# Substitutions in a nanobody against a Pseudonocardia DUF4232 protein

The target is a DUF4232 domain-containing protein from Pseudonocardia, possibly just one domain of it: MRARDGMAGPAGWMITVLCTAALTGCGLPTPAPPPAAARPDASAGQSGSAEPSAPPAGVQRCHTNQLSARLGPRTGTGGGQSWMPLAYTNTSAQTCLLRGVPGVDLHGPNDPNGPVYSLRRQRTGQQDVVLSPGSSGSARLVVRSDTEGSVGSGGSTNWLPTQLVTIPPDETSPLTVAWPTKLTVSRQDEATHPGSWVESVTPG

The starting binder is a 116-residue nanobody: EVKLVESGGGLVQPGGSLRLSCAASGSISRFFQMGWYRQTPGKQRDLVADILDSGSTNYGDSVKGRFTISRDNTKNTVYLQMNSLKPEDTAVYYCYGDKRLSPEYWGQGTQVTVSS

The two are predicted to dock like this:
């Protein structure tokens, strides 16, 4: 059982699936694969690998030049951890599809681990997010900030990024987003389970 | 064009061992994150193990202590040493990787069958 995801996000989803008996269930098991749907890559139309499910017929993937990106409001989850939506808005006149996990690098001042912190991707399912012009989809961005007395990889403390650089799913060209003022990020470059990551895109 | 190619799958008796390899081709830069997922028919892919370029590892609960992931950063290759294999380890094993600010890459999969 992967009860130690360390991911404090609201896991209410798991309860709705297992309402067959009103037993004294300790936490319901995480439905084993939050990484929904995995498939041979041979079906992809893009370079690299395809997800297991096929995209909706006739809808092209969103390309970076059709999107703008921004960070939405931050929600604390305790223990120095919080999350924000990394929202992509379709600024083009054509409907397009987002699907998968974006890439995210945080850029900031010099640090023992270097000025760039790459966030691991954490697949939380597979969902096709169809964006009409002006619509948005987002990836949940989870961030661990320094707490008093904590020390990151290589002795890092109080690292304050200045910008987020993101690649939309299946793209190679990036978008840049200003980082919130005073939001530090713990450098966990060597951690087995870093407290910062980016998740699969969902509607909204 | 980056391609991930798995090898080392096959049929093995319970309690046996296999070593999977996955080599990247068409790339001159190091993968940030590499790993293995597995899938049985009718189910979604489950994490088996992953490893960052730093050497940090992560394992699925059902394989911890039996499987060991490692990587050779100079060859962009990831390995999975699978010991004490059980029938429930039977699955298609997929190699996974990403580079900094890149698409996710997946291999074609290699079958592992543990027959009693």
């Amino acid at each position: 059982m992967r009860a130690r995801d360390g991911m404090a996000g609201p896991a209410g989803w798991m309860i709705t699936v297992l309402c067959t008996a009103a037993l004294t269930g300790c936490g319901l098991p995480t439905p084993a694969p939050p990484p929904a749907a995995a498939r041979p890559d041979a079906s992809a139309g893009q370079s690299g690998s395809a997800e297991p499910s096929a995209p909706p017929a006739g809808v092209q993937r969103c390309h970076t030049n059709q999107l703008s990106a921004r960070l939405g409001p931050r929600t604390g989850t305790g223990g120095g951890q919080s999350w924000m939506p990394l929202a992509y808005t379709n600024t083009s006149a054509q409907t397009c599809l987002l699907r998968g996990v974006p890439g995210v690098d945080l850029h900031g001042p010099n640090d023992p681990n270097g000025p760039v912190y790459s966030l691991r991707r954490q697949r939380t399912g597979q969902q096709d997010v169809v964006l009409s012009p002006g619509s948005s989809g987002s990836a949940r961005l989870v961030v661990r900030s320094d707490t008093e007395g904590s020390v990151g990889s290589g002795g890092s403390t109080n690292w304050l990024p200045t910008q987020l650089v993101t690649i939309p799913p299946d793209e190679t060209s990036p978008l840049t987003v200003a980082w919130p003022t005073k939001l530090t990020v713990s450098r966990q470059d060597e951690a087995t389970h870093p407290g910062s990551w980016v998740e699969s895109v969902t509607p909204g | 064009e980056v391609k991930l190619v798995e090898s080392g799958g096959g049929l093995v008796q319970p309690g046996g061992s296999l070593r999977l390899s996955c080599a990247a081709s068409g790339s001159i830069s190091r993968f940030f994150q590499m790993g293995w997922y597995r899938q049985t028919p009718g189910k979604q892919r489950d994490l088996v193990a992953d490893i960052l370029d730093s050497g940090s590892t992560n394992y699925g609960d059902s394989v911890k202590g039996r499987f060991t992931i490692s990587r050779d950063n100079t060859k962009n290759t990831v390995y999975l040493q699978m010991n004490s294999l059980k029938p429930e380890d039977t699955a298609v094993y997929y190699c996974y990787g990403d580079k900094r600010l890149s698409p996710e890459y997946w291999g074609q999969g290699t079958q592992v069958t543990v027959s009693s």

The target site includes a strand carrying Ser118 to Arg120, a loop bearing Arg121 and Arg123, and a largely nonpolar patch around Val104, Val165 and Ile167. Numbering is sequential along each chain, without an antibody scheme.

All structures and outcomes here are computed, not measured. Each trial modifies the incumbent, the best design so far.

## Trial 1: Asn58Asp

Asn58, in the binder's CDR2, grazes target Arg120 and His193. The predicted effect of aspartate is strongly negative. No reliable pose emerges, so contacts offer no explanation, though the position may tolerate charge poorly.

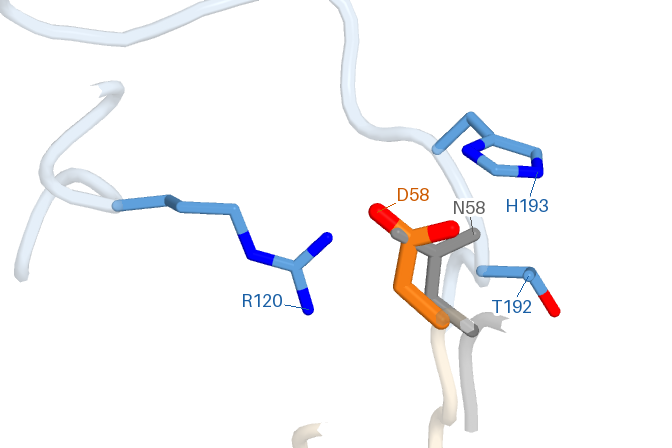
Asn58Asp beside target Arg120 and His193, with the old side chain gray, the new one orange and target residues blue. These views use one predicted model apiece and draw its polar contacts as dashes; only those that persist from model to model count as bonds in the text.

## Trial 2: Ser56Tyr

Ser56, in CDR2, brushes target Ala191 and Thr192. Tyrosine has a positive predicted effect and is kept. It rests against target Arg120, Thr192, His193 and Pro194. In the shifted pose, binder Glu104 gains a hydrogen bond to the backbone of target Val101, while binder Asp50 loses its salt bridge to Arg120. The added contact plausibly outweighs that loss.

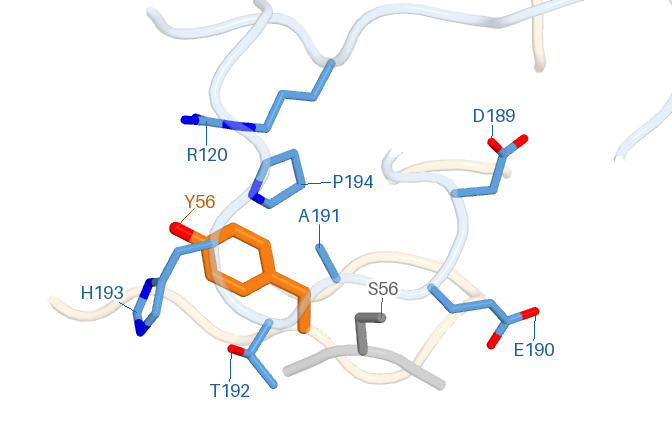
Ser56Tyr with target Arg120 and Asp189 through Pro194.

## Trial 3: Tyr56Ser and Leu101Ala

Tyr56 covers target Arg120 and Thr192 through Pro194, while CDR3's Leu101 lies on the nonpolar patch. Shrinking both gives a negative predicted effect. Ser56 hydrogen-bonds to the backbone of target Thr192, and Ala101 contacts only target Asp105. Lost packing is a likely cause, but neither substitution is isolated.

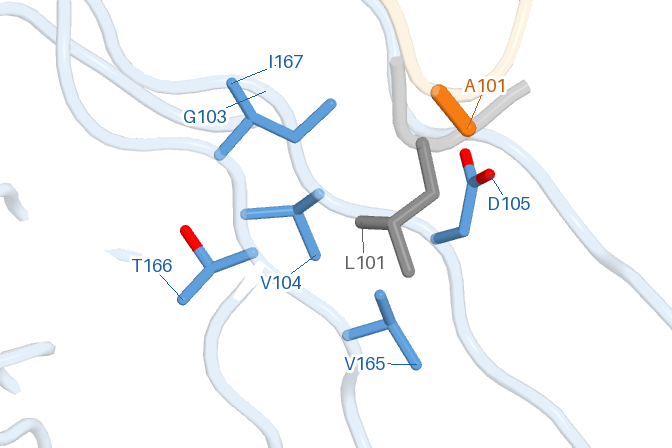
Leu101Ala with target Val104, Asp105, Val165 and Ile167.

## Trial 4: Ser102Thr

Ser102, in CDR3, hydrogen-bonds through its backbone to target Arg121. With threonine, the predicted effect is negative. The bond survives a shift in pose, leaving the result unexplained by contacts; perhaps branching suits the loop poorly.

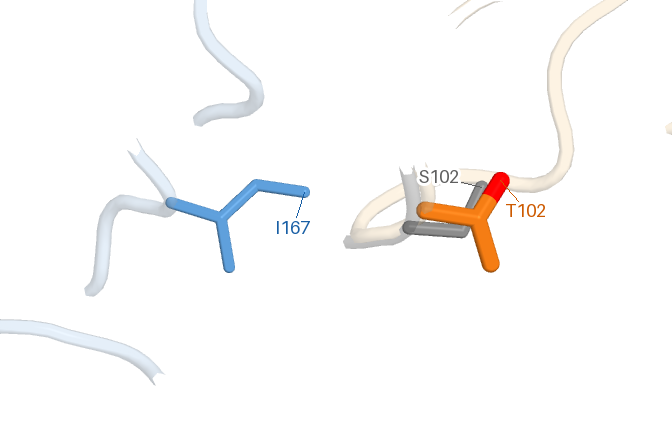
Ser102Thr near target Ile167.

## Trial 5: Tyr96Glu

Tyr96, in CDR3, only skims target Arg121 and Arg123. The predicted effect is neutral, and tyrosine stays. Glutamate forms a salt bridge with Arg123, which may merely repay the cost of stripping water from the charges.

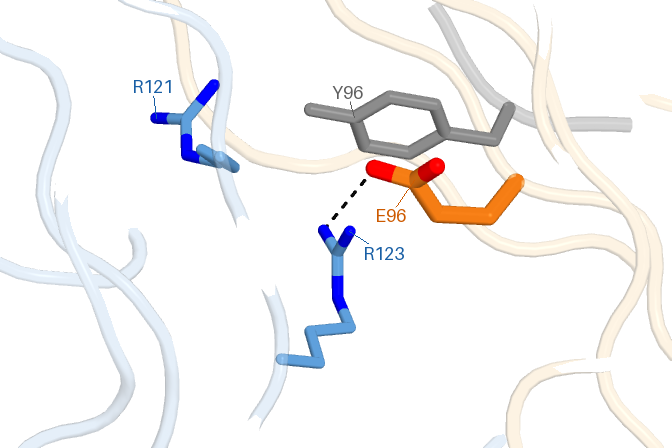
Tyr96Glu with target Arg121 and Arg123.

## Trial 6: Leu101Gly

Leu101 sits against target Gly103 to Asp105 and Val165 to Ile167. Removing its side chain has a negative predicted effect. Glycine scarcely reaches Asp105 and Ile167, and binder Glu104 loses hold of target Val101. The patch appears to favor nonpolar bulk.

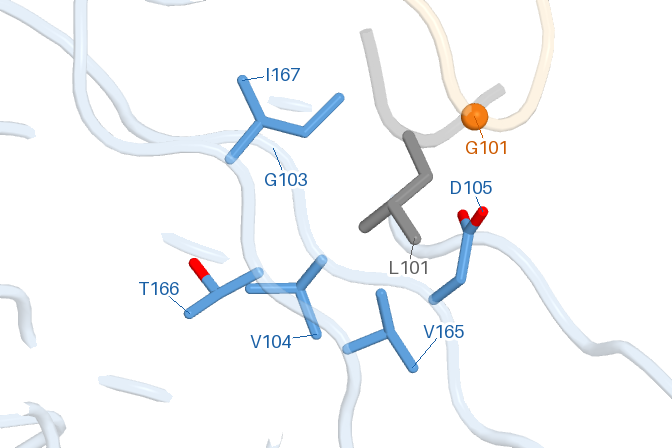
Leu101Gly with target Val104, Asp105, Val165 and Ile167.

## Trial 7: Asp98Asn

Asp98, in CDR3, lies against target Arg121 and forms a salt bridge with it. The predicted effect is strongly positive, and Asn98 joins Tyr56 in the incumbent. Asparagine keeps the packing without the bridge, so contacts alone do not explain the gain. A neutral amide may be cheaper to bury than a carboxylate.

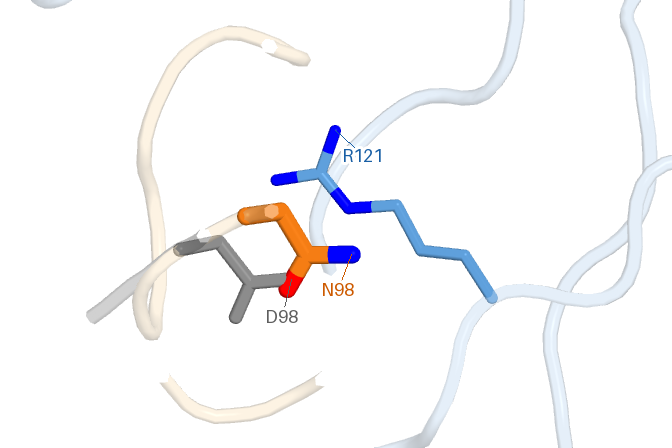
Asp98Asn beside target Arg121.

## Trial 8: Pro103Arg

Pro103, in CDR3, touches target Asp170 and Thr172. Arginine is neutral in predicted effect, so proline remains. The new side chain meets only Asp170, without a salt bridge. Elsewhere, binder Leu101 gains packing with target Thr166 and binder Glu104 loses packing with target Val101, changes that may cancel.

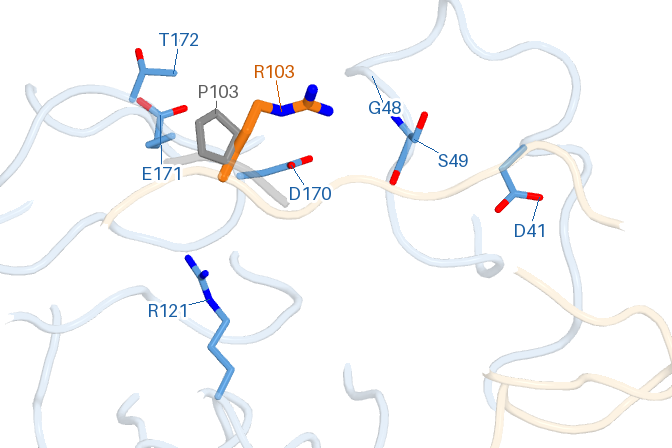
Pro103Arg with target Asp170, Glu171 and Thr172.

## Trial 9: Gln33Tyr and Tyr56Leu

Gln33, in CDR1, contacts target Arg120 and Arg121 and hydrogen-bonds to the latter's backbone. Tyr56 covers target Arg120 and the Thr192 loop. Together the substitutions have a strongly negative predicted effect, and the model finds no dependable pose. Crowding at 33 or loss of the ring at 56 could be responsible.

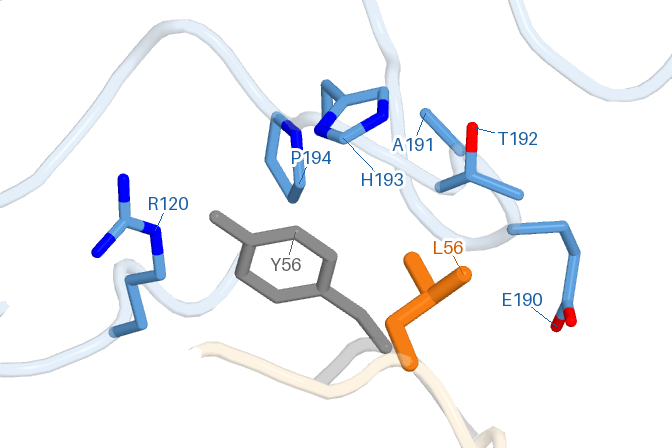
Tyr56Leu, overlaid on the incumbent's pose, with target Arg120 and Glu190 through Pro194.

## Trial 10: Tyr56Ser and Asn58Ile

Tyr56 leans on target Arg120 and the Thr192 loop, while Asn58 has no consistent partner. The predicted effect is positive, and both substitutions are carried forward. Ser56 hydrogen-bonds to Arg120 and the Thr192 backbone, Ile58 lies along Arg120, and binder Asp50 regains its salt bridge to that arginine.

Arginine offers both a hydrocarbon stem and a charged tip, so mixed nonpolar and polar partners may suit it. The gain belongs to the pair, and shows why an accepted substitution is worth revisiting alongside its neighbors.

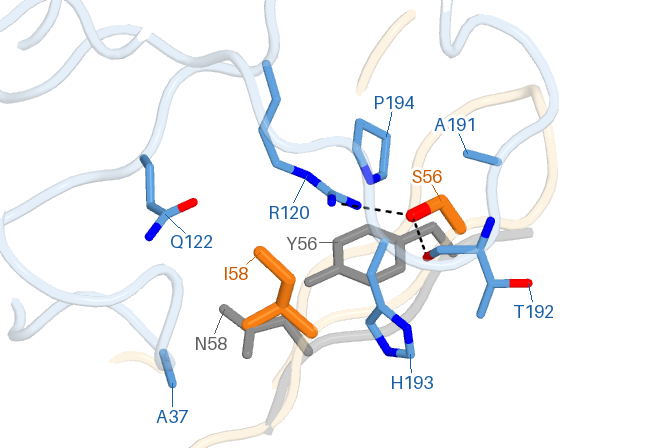
Tyr56Ser and Asn58Ile with target Arg120, Gln122 and Thr192.

## Trial 11: Leu52Val

Leu52, in CDR2, also presses against target Arg120. Shortening it produces a negative predicted effect. Valine still touches Arg120 in a shifted pose, so the cause is unclear, though it may fit less snugly.

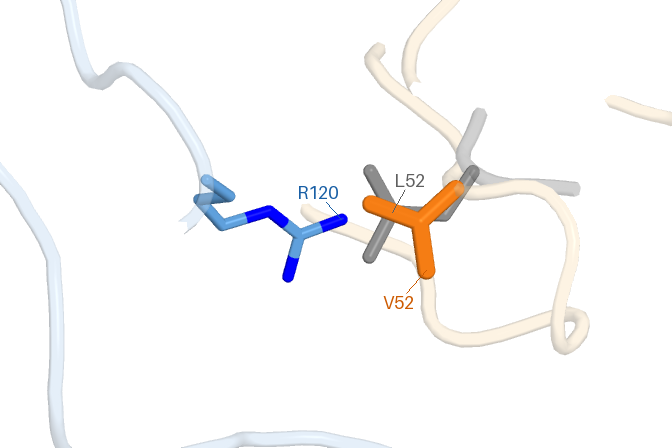
Leu52Val beside target Arg120.

## Trial 12: Gln33Leu

Gln33 rests on target Arg121 and hydrogen-bonds to its backbone. Here the predicted effect is strongly negative. Leucine hardly reaches target Arg120 or Arg121, and binder Ser56 loses its hydrogen bonds to Arg120. The glutamine amide probably acts as an anchor that a hydrocarbon cannot replace.

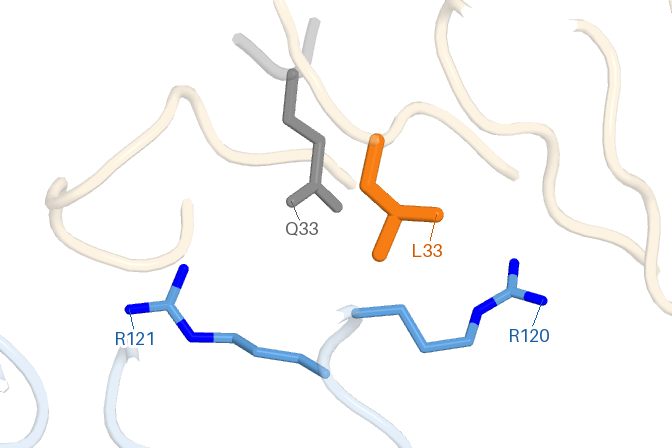
Gln33Leu with target Arg120 and Arg121.

## Trial 13: Gln33Trp and Leu101Lys

Gln33 holds the backbone of target Arg121, and Leu101 occupies the nonpolar patch. A strongly negative predicted effect follows, with no trustworthy pose. Tryptophan may disrupt the anchor and lysine may bury a charge, but their shares cannot be separated.

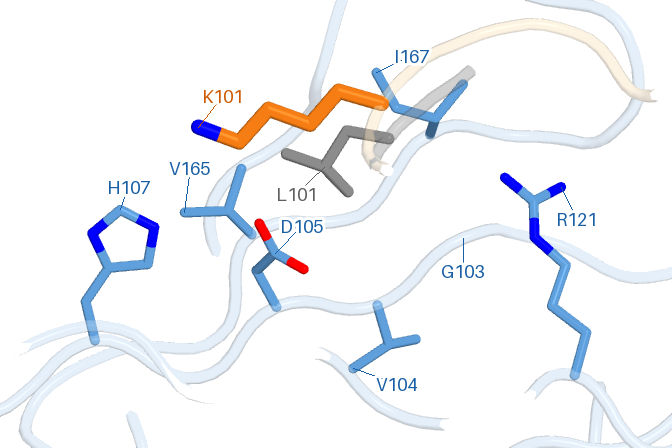
Leu101Lys, overlaid on the incumbent's pose, with target Val104, Asp105, Val165 and Ile167.

## Trial 14: Arg100Lys and Pro103Phe

In CDR3, Arg100 hydrogen-bonds to target Ser118, and Pro103 meets target Asp170 and Thr172. For this pair, the predicted effect is strongly negative. Both new residues keep those neighbors, but the hydrogen bond disappears. Binder Glu104 and Trp106 also part from target Val101 and Arg123, respectively. Either substitution might unseat the loop.

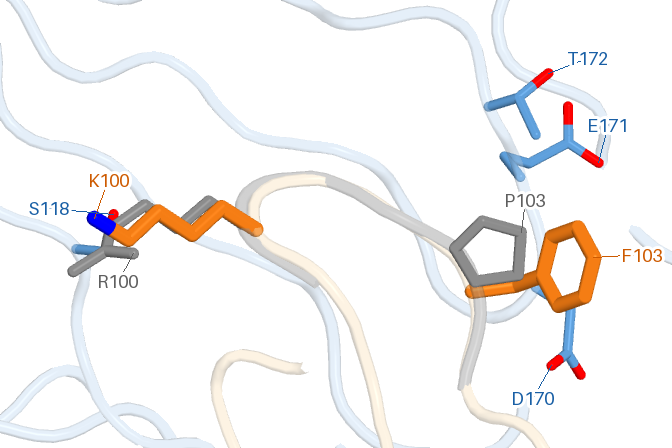
Arg100Lys and Pro103Phe with target Ser118, Asp170 and Thr172.

## Trial 15: Ile58Val and Tyr96Phe

Ile58 flanks target Arg120, while Tyr96 lightly touches target Arg121 and Arg123. Trimming both is negative in predicted effect. Val58 retains its contact, and Phe96 has no stable partner. Binder Phe32 and Ser56 lose contacts with Arg120 as CDR2 gains hydrogen bonds to the backbone of target Asp189 and Ala191. That exchange may be unfavorable, whichever substitution drives it.

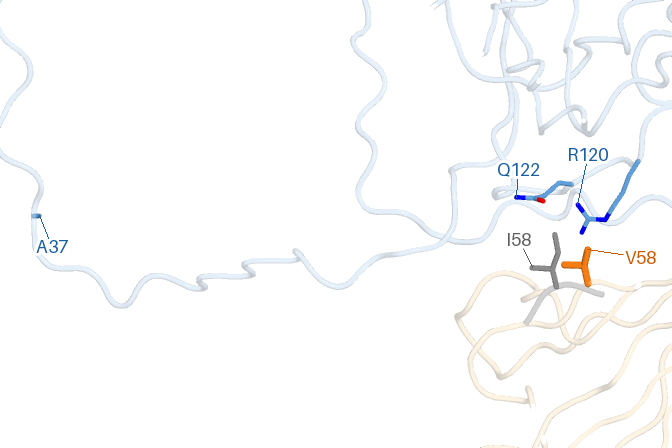
Ile58Val with target Ala37, Arg120 and Gln122.

## Trial 16: Ser54Tyr and Asn98Glu

Ser54, in CDR2, grazes target Asp189, and Asn98 lies against target Arg121. The predicted effect is large and negative. Tyr54 reaches target Glu190, and Glu98 forms a salt bridge with Arg121. This fits a penalty for an acid at 98, although Tyr54 could also be responsible.

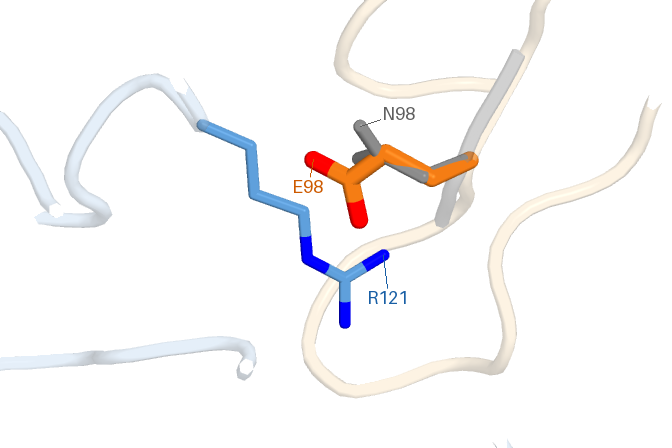
Asn98Glu beside target Arg121, with the incumbent overlaid on the new pose.

## The design with Asn58Ile and Asp98Asn

The best design overall comes from trial 10: EVKLVESGGGLVQPGGSLRLSCAASGSISRFFQMGWYRQTPGKQRDLVADILDSGSTIYGDSVKGRFTISRDNTKNTVYLQMNSLKPEDTAVYYCYGNKRLSPEYWGQGTQVTVSS

It carries Asn58Ile and Asp98Asn, with position 56 back at serine. Relative to the start, the predicted effect is strongly positive, and the interface is modelled with confidence.

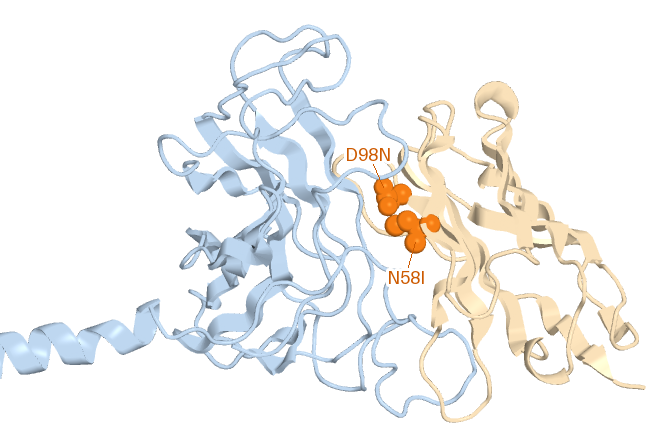
The final complex, with the target pale blue, the binder pale orange, and the Asn58Ile and Asp98Asn side chains as orange spheres.

## What this target wants

The predictions favor surrounding target Arg120 with mixed chemistry: nonpolar Leu52 and Ile58, hydrogen-bonding Ser56 and acidic Asp50 from the binder. At target Arg121 they favor neutral amides, binder Gln33 for the backbone hydrogen bond and Asn98 for packing. In the binder's CDR3, they favor Leu101 on the nonpolar patch, unbranched Ser102, and probably Arg100 against target Ser118.

They argue against acids at binder positions 58 and 98, smaller side chains at 52 and 101, and hydrophobic replacements for Gln33. Although the site is rich in arginine, an extra salt bridge is no guarantee of better predicted binding.